The target is a phage protein from Carnobacteriaceae, possibly a single domain of it.

Target sequence: MTDPIKPDHYRQGDMDLFEAWHATLPFDHYKTVMVCIAERYMKRDKDNPLQDLDKAIYTLQRLREKLEERDEQDA

Starting binder sequence: NEYEEILREHLSPEQLKELEEGAARLAKEYEENGVVNLVEVTRLVANLVDSPEDLAKVFMGFEDAEEDQDGKGIPFKLMQLIAEALASQ

A model of the two together, with the target as the first chain:
Amino acid sequence: MTDPIKPDHYRQGDMDLFEAWHATLPFDHYKTVMVCIAERYMKRDKDNPLQDLDKAIYTLQRLREKLEERDEQDA
Amino acid sequence: NEYEEILREHLSPEQLKELEEGAARLAKEYEENGVVNLVEVTRLVANLVDSPEDLAKVFMGFEDAEEDQDGKGIPFKLMQLIAEALASQ
């Protein structure tokens, strides 16, 4: 399937920053980075705390998906 | 300017050249094609910053740049963000 999404500046297909980190870093480093990003959202005290919480949840959901992939491959 | 001094204090001349050439390549690709090679960004940072905590500091700066400038800040803030992470060591 070759229908890439055409981004305005850096989204190209399915690649985003989270995927680039997973593709490039050792898994232990990737996991620590994702935890740190989620922690940043949870500690941020801005005008929209529910949005920040949702961003933290989303970040952890992305990490969970990669952990599930690892468990399936190890099984 | 201020981050240039930090980079020279923490990086060898070869590392600094590699970072400068990489940042220029990313900026040129963005100017010509409207895209940023995120794997190359990650690789440049990972070659210069070893600890995962320091990687997270740089990468948090990339997320802030994305929110502020729709991602076009990443190629132009790479050296600043690495300098800031190195200075905090």

Every structure and outcome here is computed, and nothing has been measured in a laboratory.

The first trial puts glutamine in place of the binder's Arg43, which rests against target Thr24, and tyrosine in place of Leu55, which grazes target Leu25, His29 and Val33. The pair is predicted to be tolerated. Gln43 keeps its contact, while Tyr55 hydrogen-bonds to target Trp21 and packs more fully. Binder Phe59 loses target Val33, however, so gains and losses may cancel. The starting design remains the current lead.

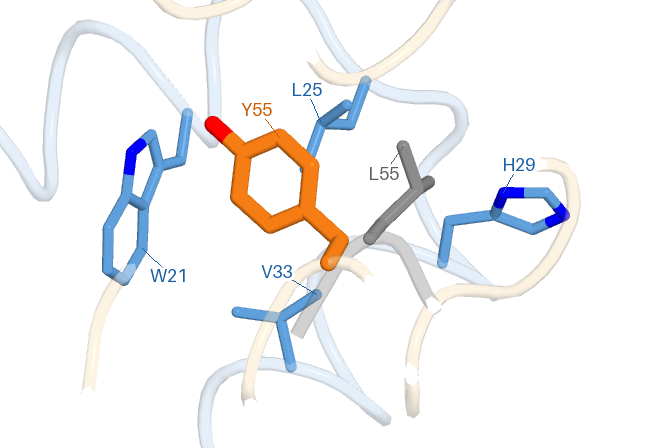
Tyrosine in place of binder Leu55 near target Trp21, Leu25, His29 and Val33, with the old side chain gray, the new one orange and target residues blue. Here and below, any dashes link polar atoms that lie close in one sampled model; the discussion ignores those that don't recur across predictions.

Next, binder helix 4 receives glutamine in place of the loosely engaged Leu55 and tyrosine in place of Glu66, which packs against and hydrogen-bonds to target Tyr10. Predicted affinity rises, and this design becomes the current lead. Gln55 hydrogen-bonds to target His29, while Tyr66 leaves Tyr10 and brushes target Leu17. Either the new bond or the removal of a charge near a hydrophobic residue could be responsible.

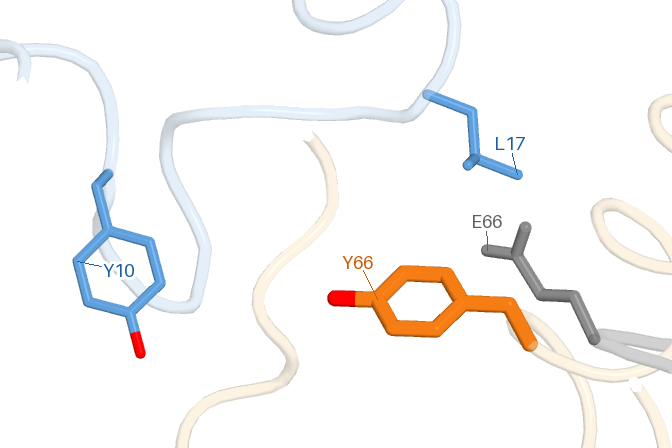
Tyrosine in place of binder Glu66, with target Tyr10 and Leu17.

The binder then takes glutamine in place of Gly34, a loop residue without lasting target contact, and methionine in place of Phe59, which lies against target Trp21 and Val33. Predicted affinity holds steady, and neither is kept. Gln34 finds no partner, but Met59 packs against target Leu17, Trp21 and Ile37, suggesting that a flexible hydrophobic chain can substitute for the ring.

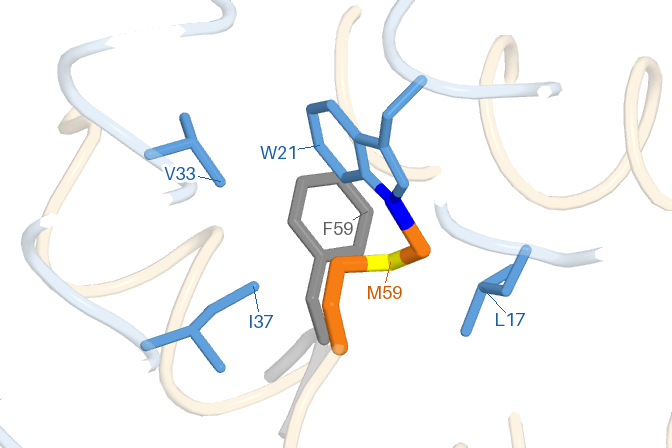
Methionine in place of binder Phe59, with target Leu17, Trp21, Val33 and Ile37.

Binder Leu38, in helix 3, covers target Met15, Asp16 and Leu17, while binder Lys57 sits against the like-charged target Arg40. Proline in place of Leu38 and glutamate in place of Lys57 are together predicted to be harmless, leaving the current lead unchanged. The binder shifts, Pro38 adds target Ala20, and Glu57 makes no stable contact. Removing the apparent repulsion brings no net benefit in this combination.

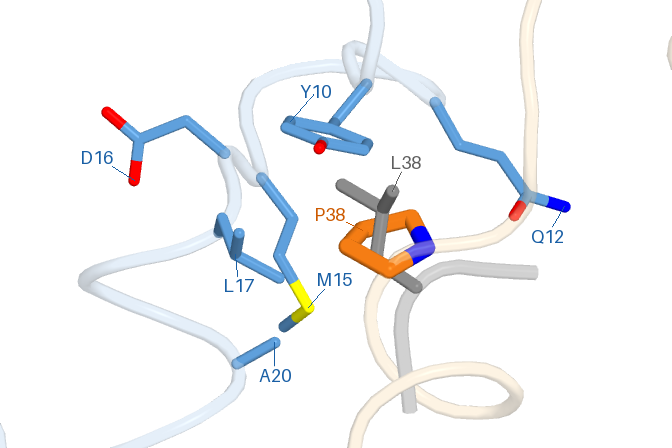
Proline in place of binder Leu38, with target Met15, Asp16, Leu17 and Ala20.

Leucine in place of the binder's Phe62 alters a helix 4 residue that leans on target Leu17. The replacement is predicted to be tolerated, but is not adopted. Leu62 only just reaches Leu17, so the ring's contact appears dispensable here.

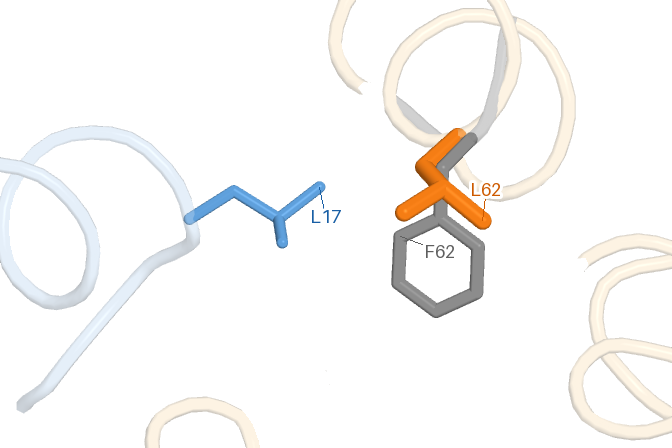
Leucine in place of binder Phe62, beside target Leu17.

The sixth trial gives the binder lysine in place of Glu29, valine in place of Leu38, methionine in place of Gln55 and tyrosine in place of Phe62. Glu29 is off the interface, Leu38 and Phe62 share target Leu17, and Gln55 bonds to target His29. Predicted affinity falls, and the set is dropped. The binder moves, and although Val38 still reaches Leu17, Tyr62 does not, and Met55 loses the hydrogen bond. These losses plausibly contribute, but cannot be separated.

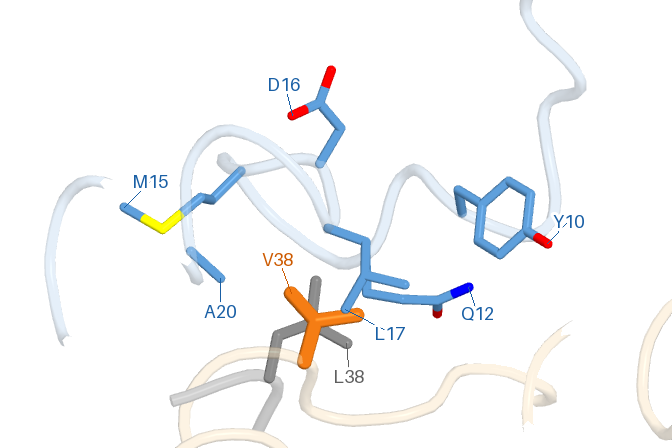
Valine in place of binder Leu38, with target Gln12, Leu17 and Ala20.

Lysine in place of binder Leu38 introduces a charge beside target Met15, Asp16 and Leu17. Predicted affinity hardly moves, and leucine stays. Lys38 retains those contacts and hydrogen-bonds to the Met15 backbone, its long hydrocarbon stem probably doing leucine's work.

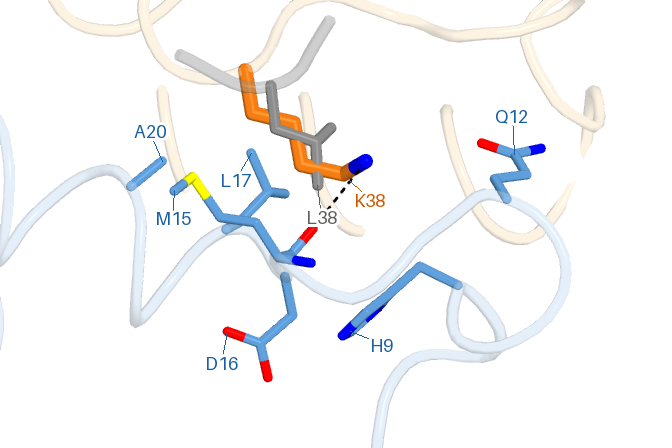
Lysine in place of binder Leu38, with target Met15, Asp16 and Leu17.

Binder Val36 lies lightly on target Tyr10, and Val39 on target Met15, Ala20 and Thr24. Tryptophan in place of Val36 with isoleucine in place of Val39 is predicted to be harmless, and is not carried forward. Ile39 packs more closely against Met15 and Ala20, but Trp36 merely skims target Gln12. Binder Met60 meanwhile loses target Tyr41 and Arg44, perhaps offsetting the gain.

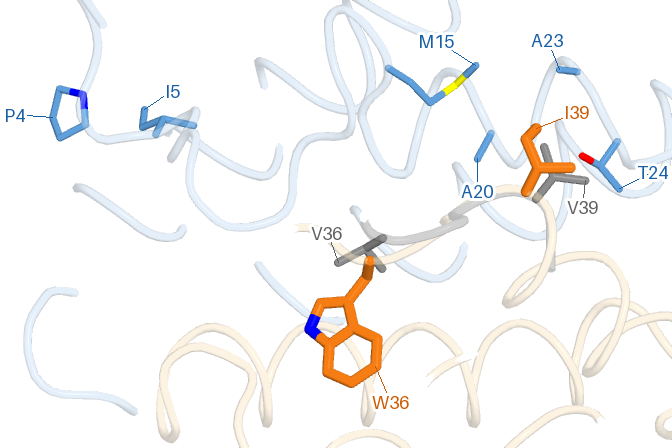
Isoleucine in place of binder Val39 and tryptophan in place of Val36, with target Met15, Ala20 and Thr24.

The ninth trial combines lysine in place of Pro13, proline in place of Asp50, glutamine in place of Tyr66 and glycine in place of Gln69. Of these binder residues only Tyr66 meets the target, faintly, at Leu17. The combination is predicted to be advantageous, and all four enter the current lead. Gln66 packs against Leu17, as does binder Ile74, and Pro50 grazes target His29. Better coverage of Leu17 is a plausible cause, though the loop replacements could also act through backbone shape.

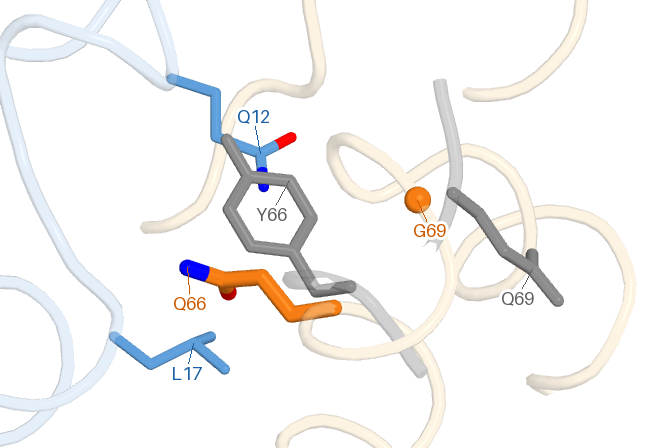
Glutamine in place of binder Tyr66 and glycine in place of Gln69, with target Gln12 and Leu17.

Binder Glu63, in helix 4, now lies against target Trp21. With leucine in place of Glu63, predicted affinity increases, and the replacement joins the current lead. Leu63 packs among target Leu17, Phe18, Trp21 and Ile37, and binder Met60 regains target Tyr41. Burying a carboxylate in such nonpolar surroundings costs it favorable interactions with water, so leucine probably both removes that penalty and fills the site better.

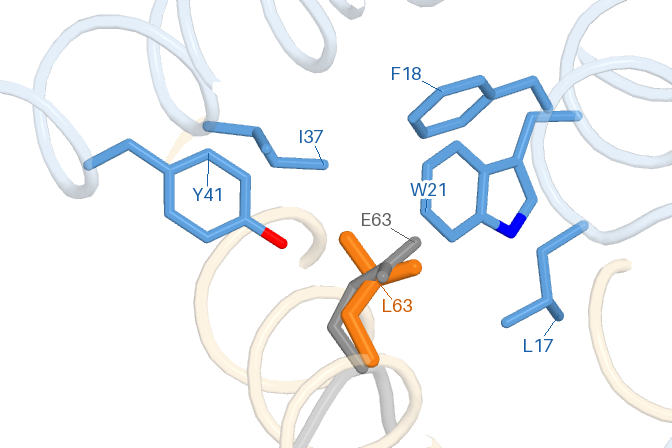
Leucine in place of binder Glu63, with target Leu17, Phe18, Trp21, Ile37 and Tyr41.

Lysine in place of the binder's Pro50 changes a loop residue in glancing contact with target His29. This is predicted to be tolerated, and proline remains. Lys50 is just as loosely engaged, which suggests that proline's rigidity is not needed here.

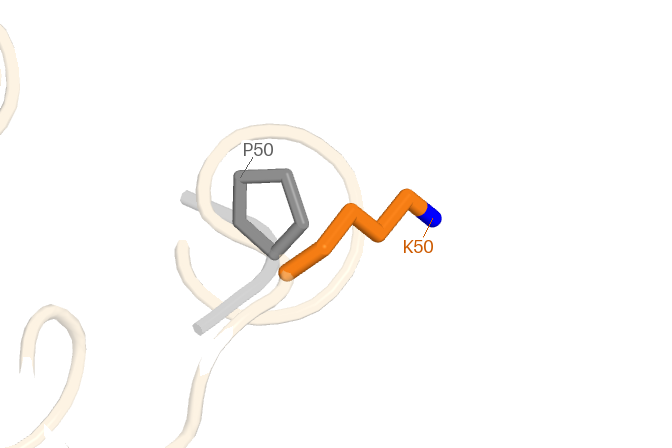
Lysine in place of binder Pro50, with no target residue near enough to draw.

Lysine in place of binder Leu38 returns, accompanied by alanine in place of Ser88. Leu38 now touches target Gln12, Asp16 and Leu17, whereas Ser88, in helix 5, has no steady partner. Predicted affinity stays level, and neither is retained. Lys38 again bonds to the backbone of target Met15 while covering Leu17, apparently an even exchange.

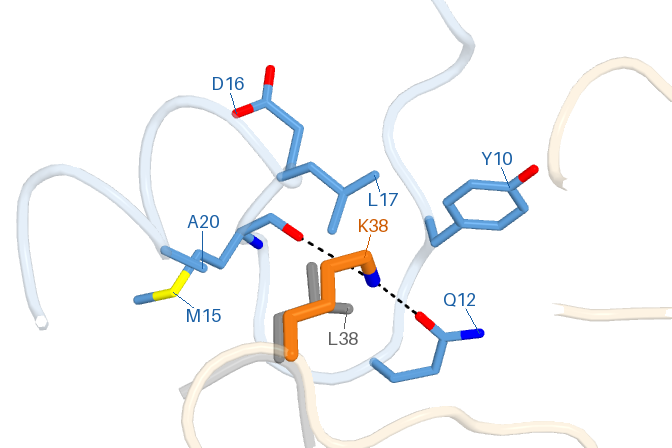
Lysine in place of binder Leu38, with target Gln12, Met15, Asp16 and Leu17.

Leucine in place of binder Phe62, which still contacts target Leu17, is also revisited. It is predicted to be harmless, and the current lead stands. Leu62 again has only a slight hold on Leu17, which neighboring binder residues may cover well enough.

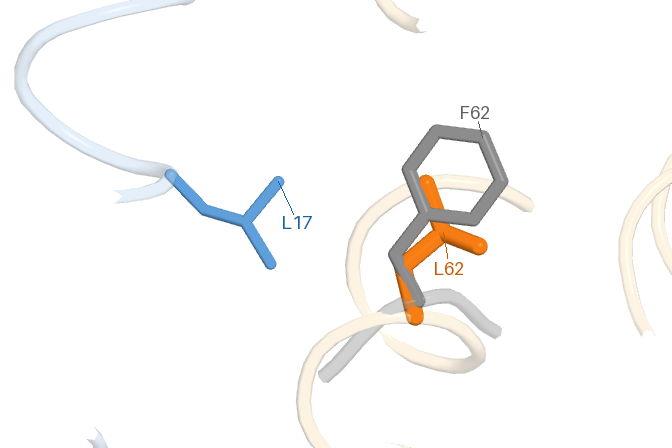
Leucine in place of binder Phe62, next to target Leu17.

The next trial uses leucine in place of Tyr30, aspartate in place of Val35, threonine in place of Leu38 and tryptophan in place of Gln66. On the binder, Tyr30 is off the interface, Val35 meets target Arg11, and Leu38 and Gln66 flank target Leu17. Predicted affinity falls steeply, and all are discarded. Asp35 keeps Arg11, but Thr38 holds only Leu17 and Trp66 has no stable contact. Binder Leu63 also loses target Phe18 and Trp21, suggesting that the set disturbs the central hydrophobic packing.

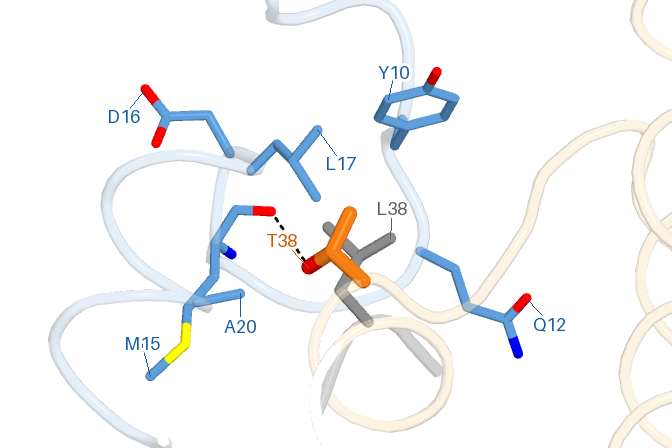
Threonine in place of binder Leu38, with target Gln12, Asp16 and Leu17.

Serine in place of the binder's Arg43 shortens a helix 3 side chain that now only brushes target Thr24. The replacement is predicted to be tolerated, and is not kept. Ser43 touches Thr24 just as lightly, so this peripheral position seems to need neither length nor charge.

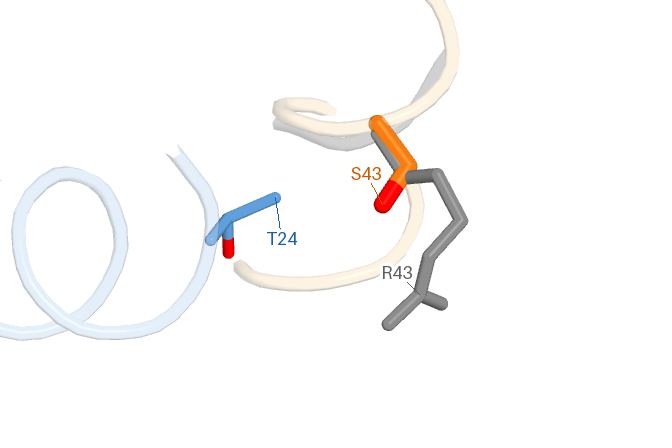
Serine in place of binder Arg43, beside target Thr24.

Leucine in place of Phe62 is then paired with glutamate in place of Gln66, changing binder residues that both rest on target Leu17. The pair is predicted to be severely damaging and is rejected. Leu62 loses steady contact, and Glu66 packs against target Tyr10 instead. Since Leu62 alone has little effect, glutamate is implicated, by itself or in combination. Its charge may be poorly suited to lying against Leu17, leaving that residue less covered.

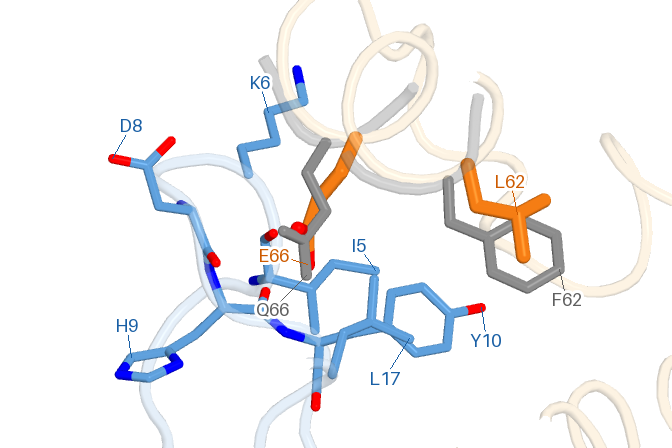
Glutamate in place of binder Gln66 and leucine in place of Phe62, with target Tyr10 and Leu17.

Another trial introduces tryptophan in place of Tyr30, isoleucine in place of both Val36 and Leu38, and arginine in place of Gln66. Binder Tyr30 has no lasting contact, Val36 skims target Tyr10 to Gln12, and Leu38 and Gln66 border target Leu17. Predicted affinity decreases, so the current lead is retained. Ile38 packs broadly, but Ile36 disengages and Arg66 moves to Tyr10, while binder Phe62 and Ile74 release Leu17. Either charge at position 66 may be unfavorable, although arginine's effect is not isolated.

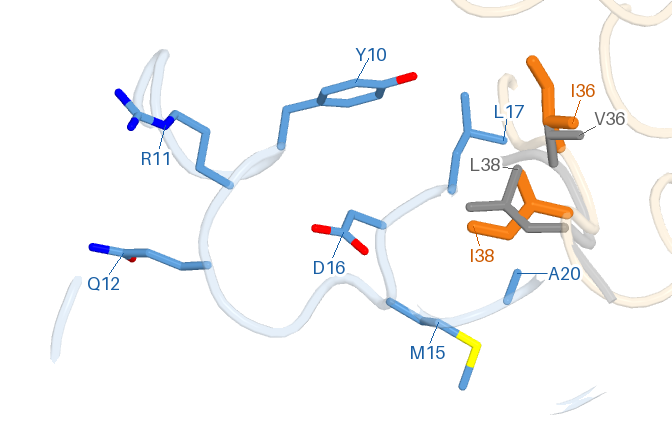
Isoleucine in place of binder Leu38 and Val36, with target Tyr10, Gln12, Met15 and Leu17.

The binder next receives tryptophan in place of each of Leu38, Met60 and Gly61, and methionine in place of Leu63. Leu38 adjoins target Leu17, Met60 lies on target Arg40 and Tyr41, Gly61 has no partner, and Leu63 occupies the hydrophobic site. The set is predicted to be harmful and is set aside. Trp60 extends to target Ile37 and Arg44, but Met63 trades target Phe18 for Tyr41, and binder Phe62 and Ile74 lose Leu17. The added bulk may spoil the fit.

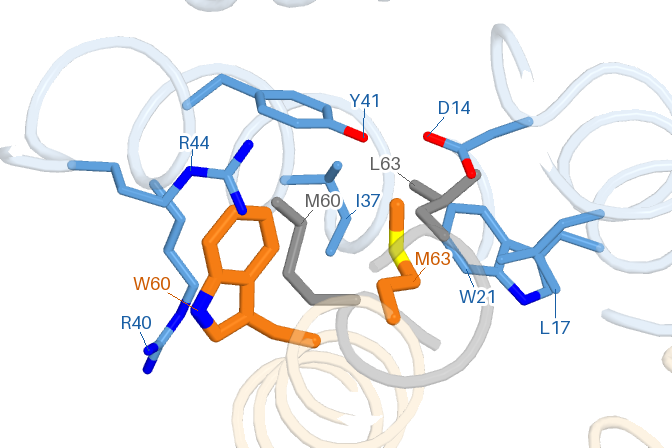
Methionine in place of binder Leu63 and tryptophan in place of Met60, with target Leu17, Trp21, Ile37, Arg40 and Tyr41.

Histidine in place of binder Leu63 brings a polar ring among target Leu17, Phe18, Trp21 and Ile37. Predicted affinity falls, and leucine is kept. His63 hydrogen-bonds to target Tyr41, but of the former partners retains only Phe18. The bond apparently cannot repay the lost packing, consistent with the earlier preference for leucine over glutamate.

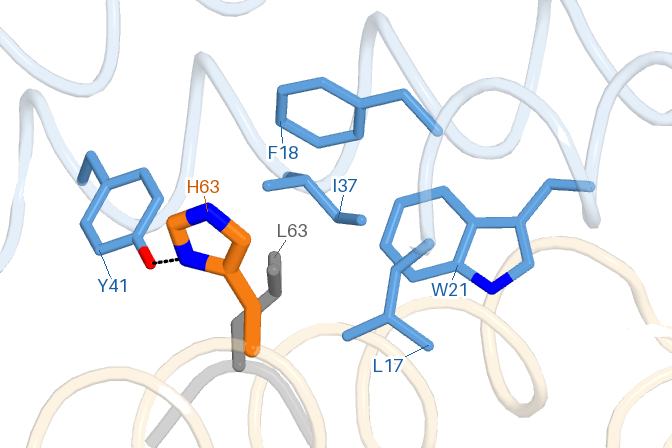
Histidine in place of binder Leu63, with target Leu17, Phe18, Trp21, Ile37 and Tyr41.

The best design comes from the tenth trial and carries Lys13, Pro50, Gln55, Leu63, Gln66 and Gly69. Its predicted affinity is far above that of the starting binder, and its interface is modelled with confidence.

Final binder sequence: NEYEEILREHLSKEQLKELEEGAARLAKEYEENGVVNLVEVTRLVANLVPSPEDQAKVFMGFLDAQEDGDGKGIPFKLMQLIAEALASQ

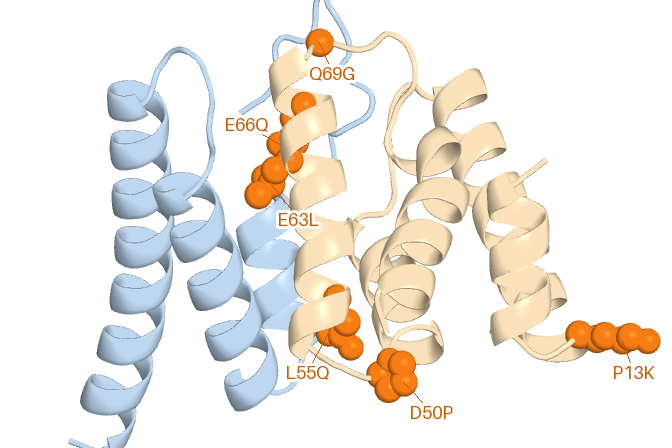
The final complex, with the target pale blue, the binder pale orange and side chains that differ from the start as orange spheres.

Against this target, the predictions favor nonpolar packing on its Leu17, Phe18, Trp21 and Ile37. The clearest preference is for leucine at binder position 63, supported by phenylalanine or methionine at 59. Target Leu17 is best surrounded by an uncharged glutamine at binder position 66, phenylalanine or leucine at 62, Ile74, and a side chain with a substantial hydrocarbon portion, such as leucine or lysine, at 38.

Around this center, binder Thr42 covers target Trp21, Thr24 and Leu25, and binder Pro52, Glu53 and Ala56 lie along target His29, Thr32, Val33 and Cys36. Acidic residues suit the target's basic patch, where binder Asp64 pairs with Arg44, and Glu67 with Arg44 and Lys55. Binder positions 43 and 50 appear permissive. The predictions disfavor polar side chains at 63, glutamate and possibly arginine at 66, and combinations that add bulk or hydrogen bonds while uncovering the target's Leu17.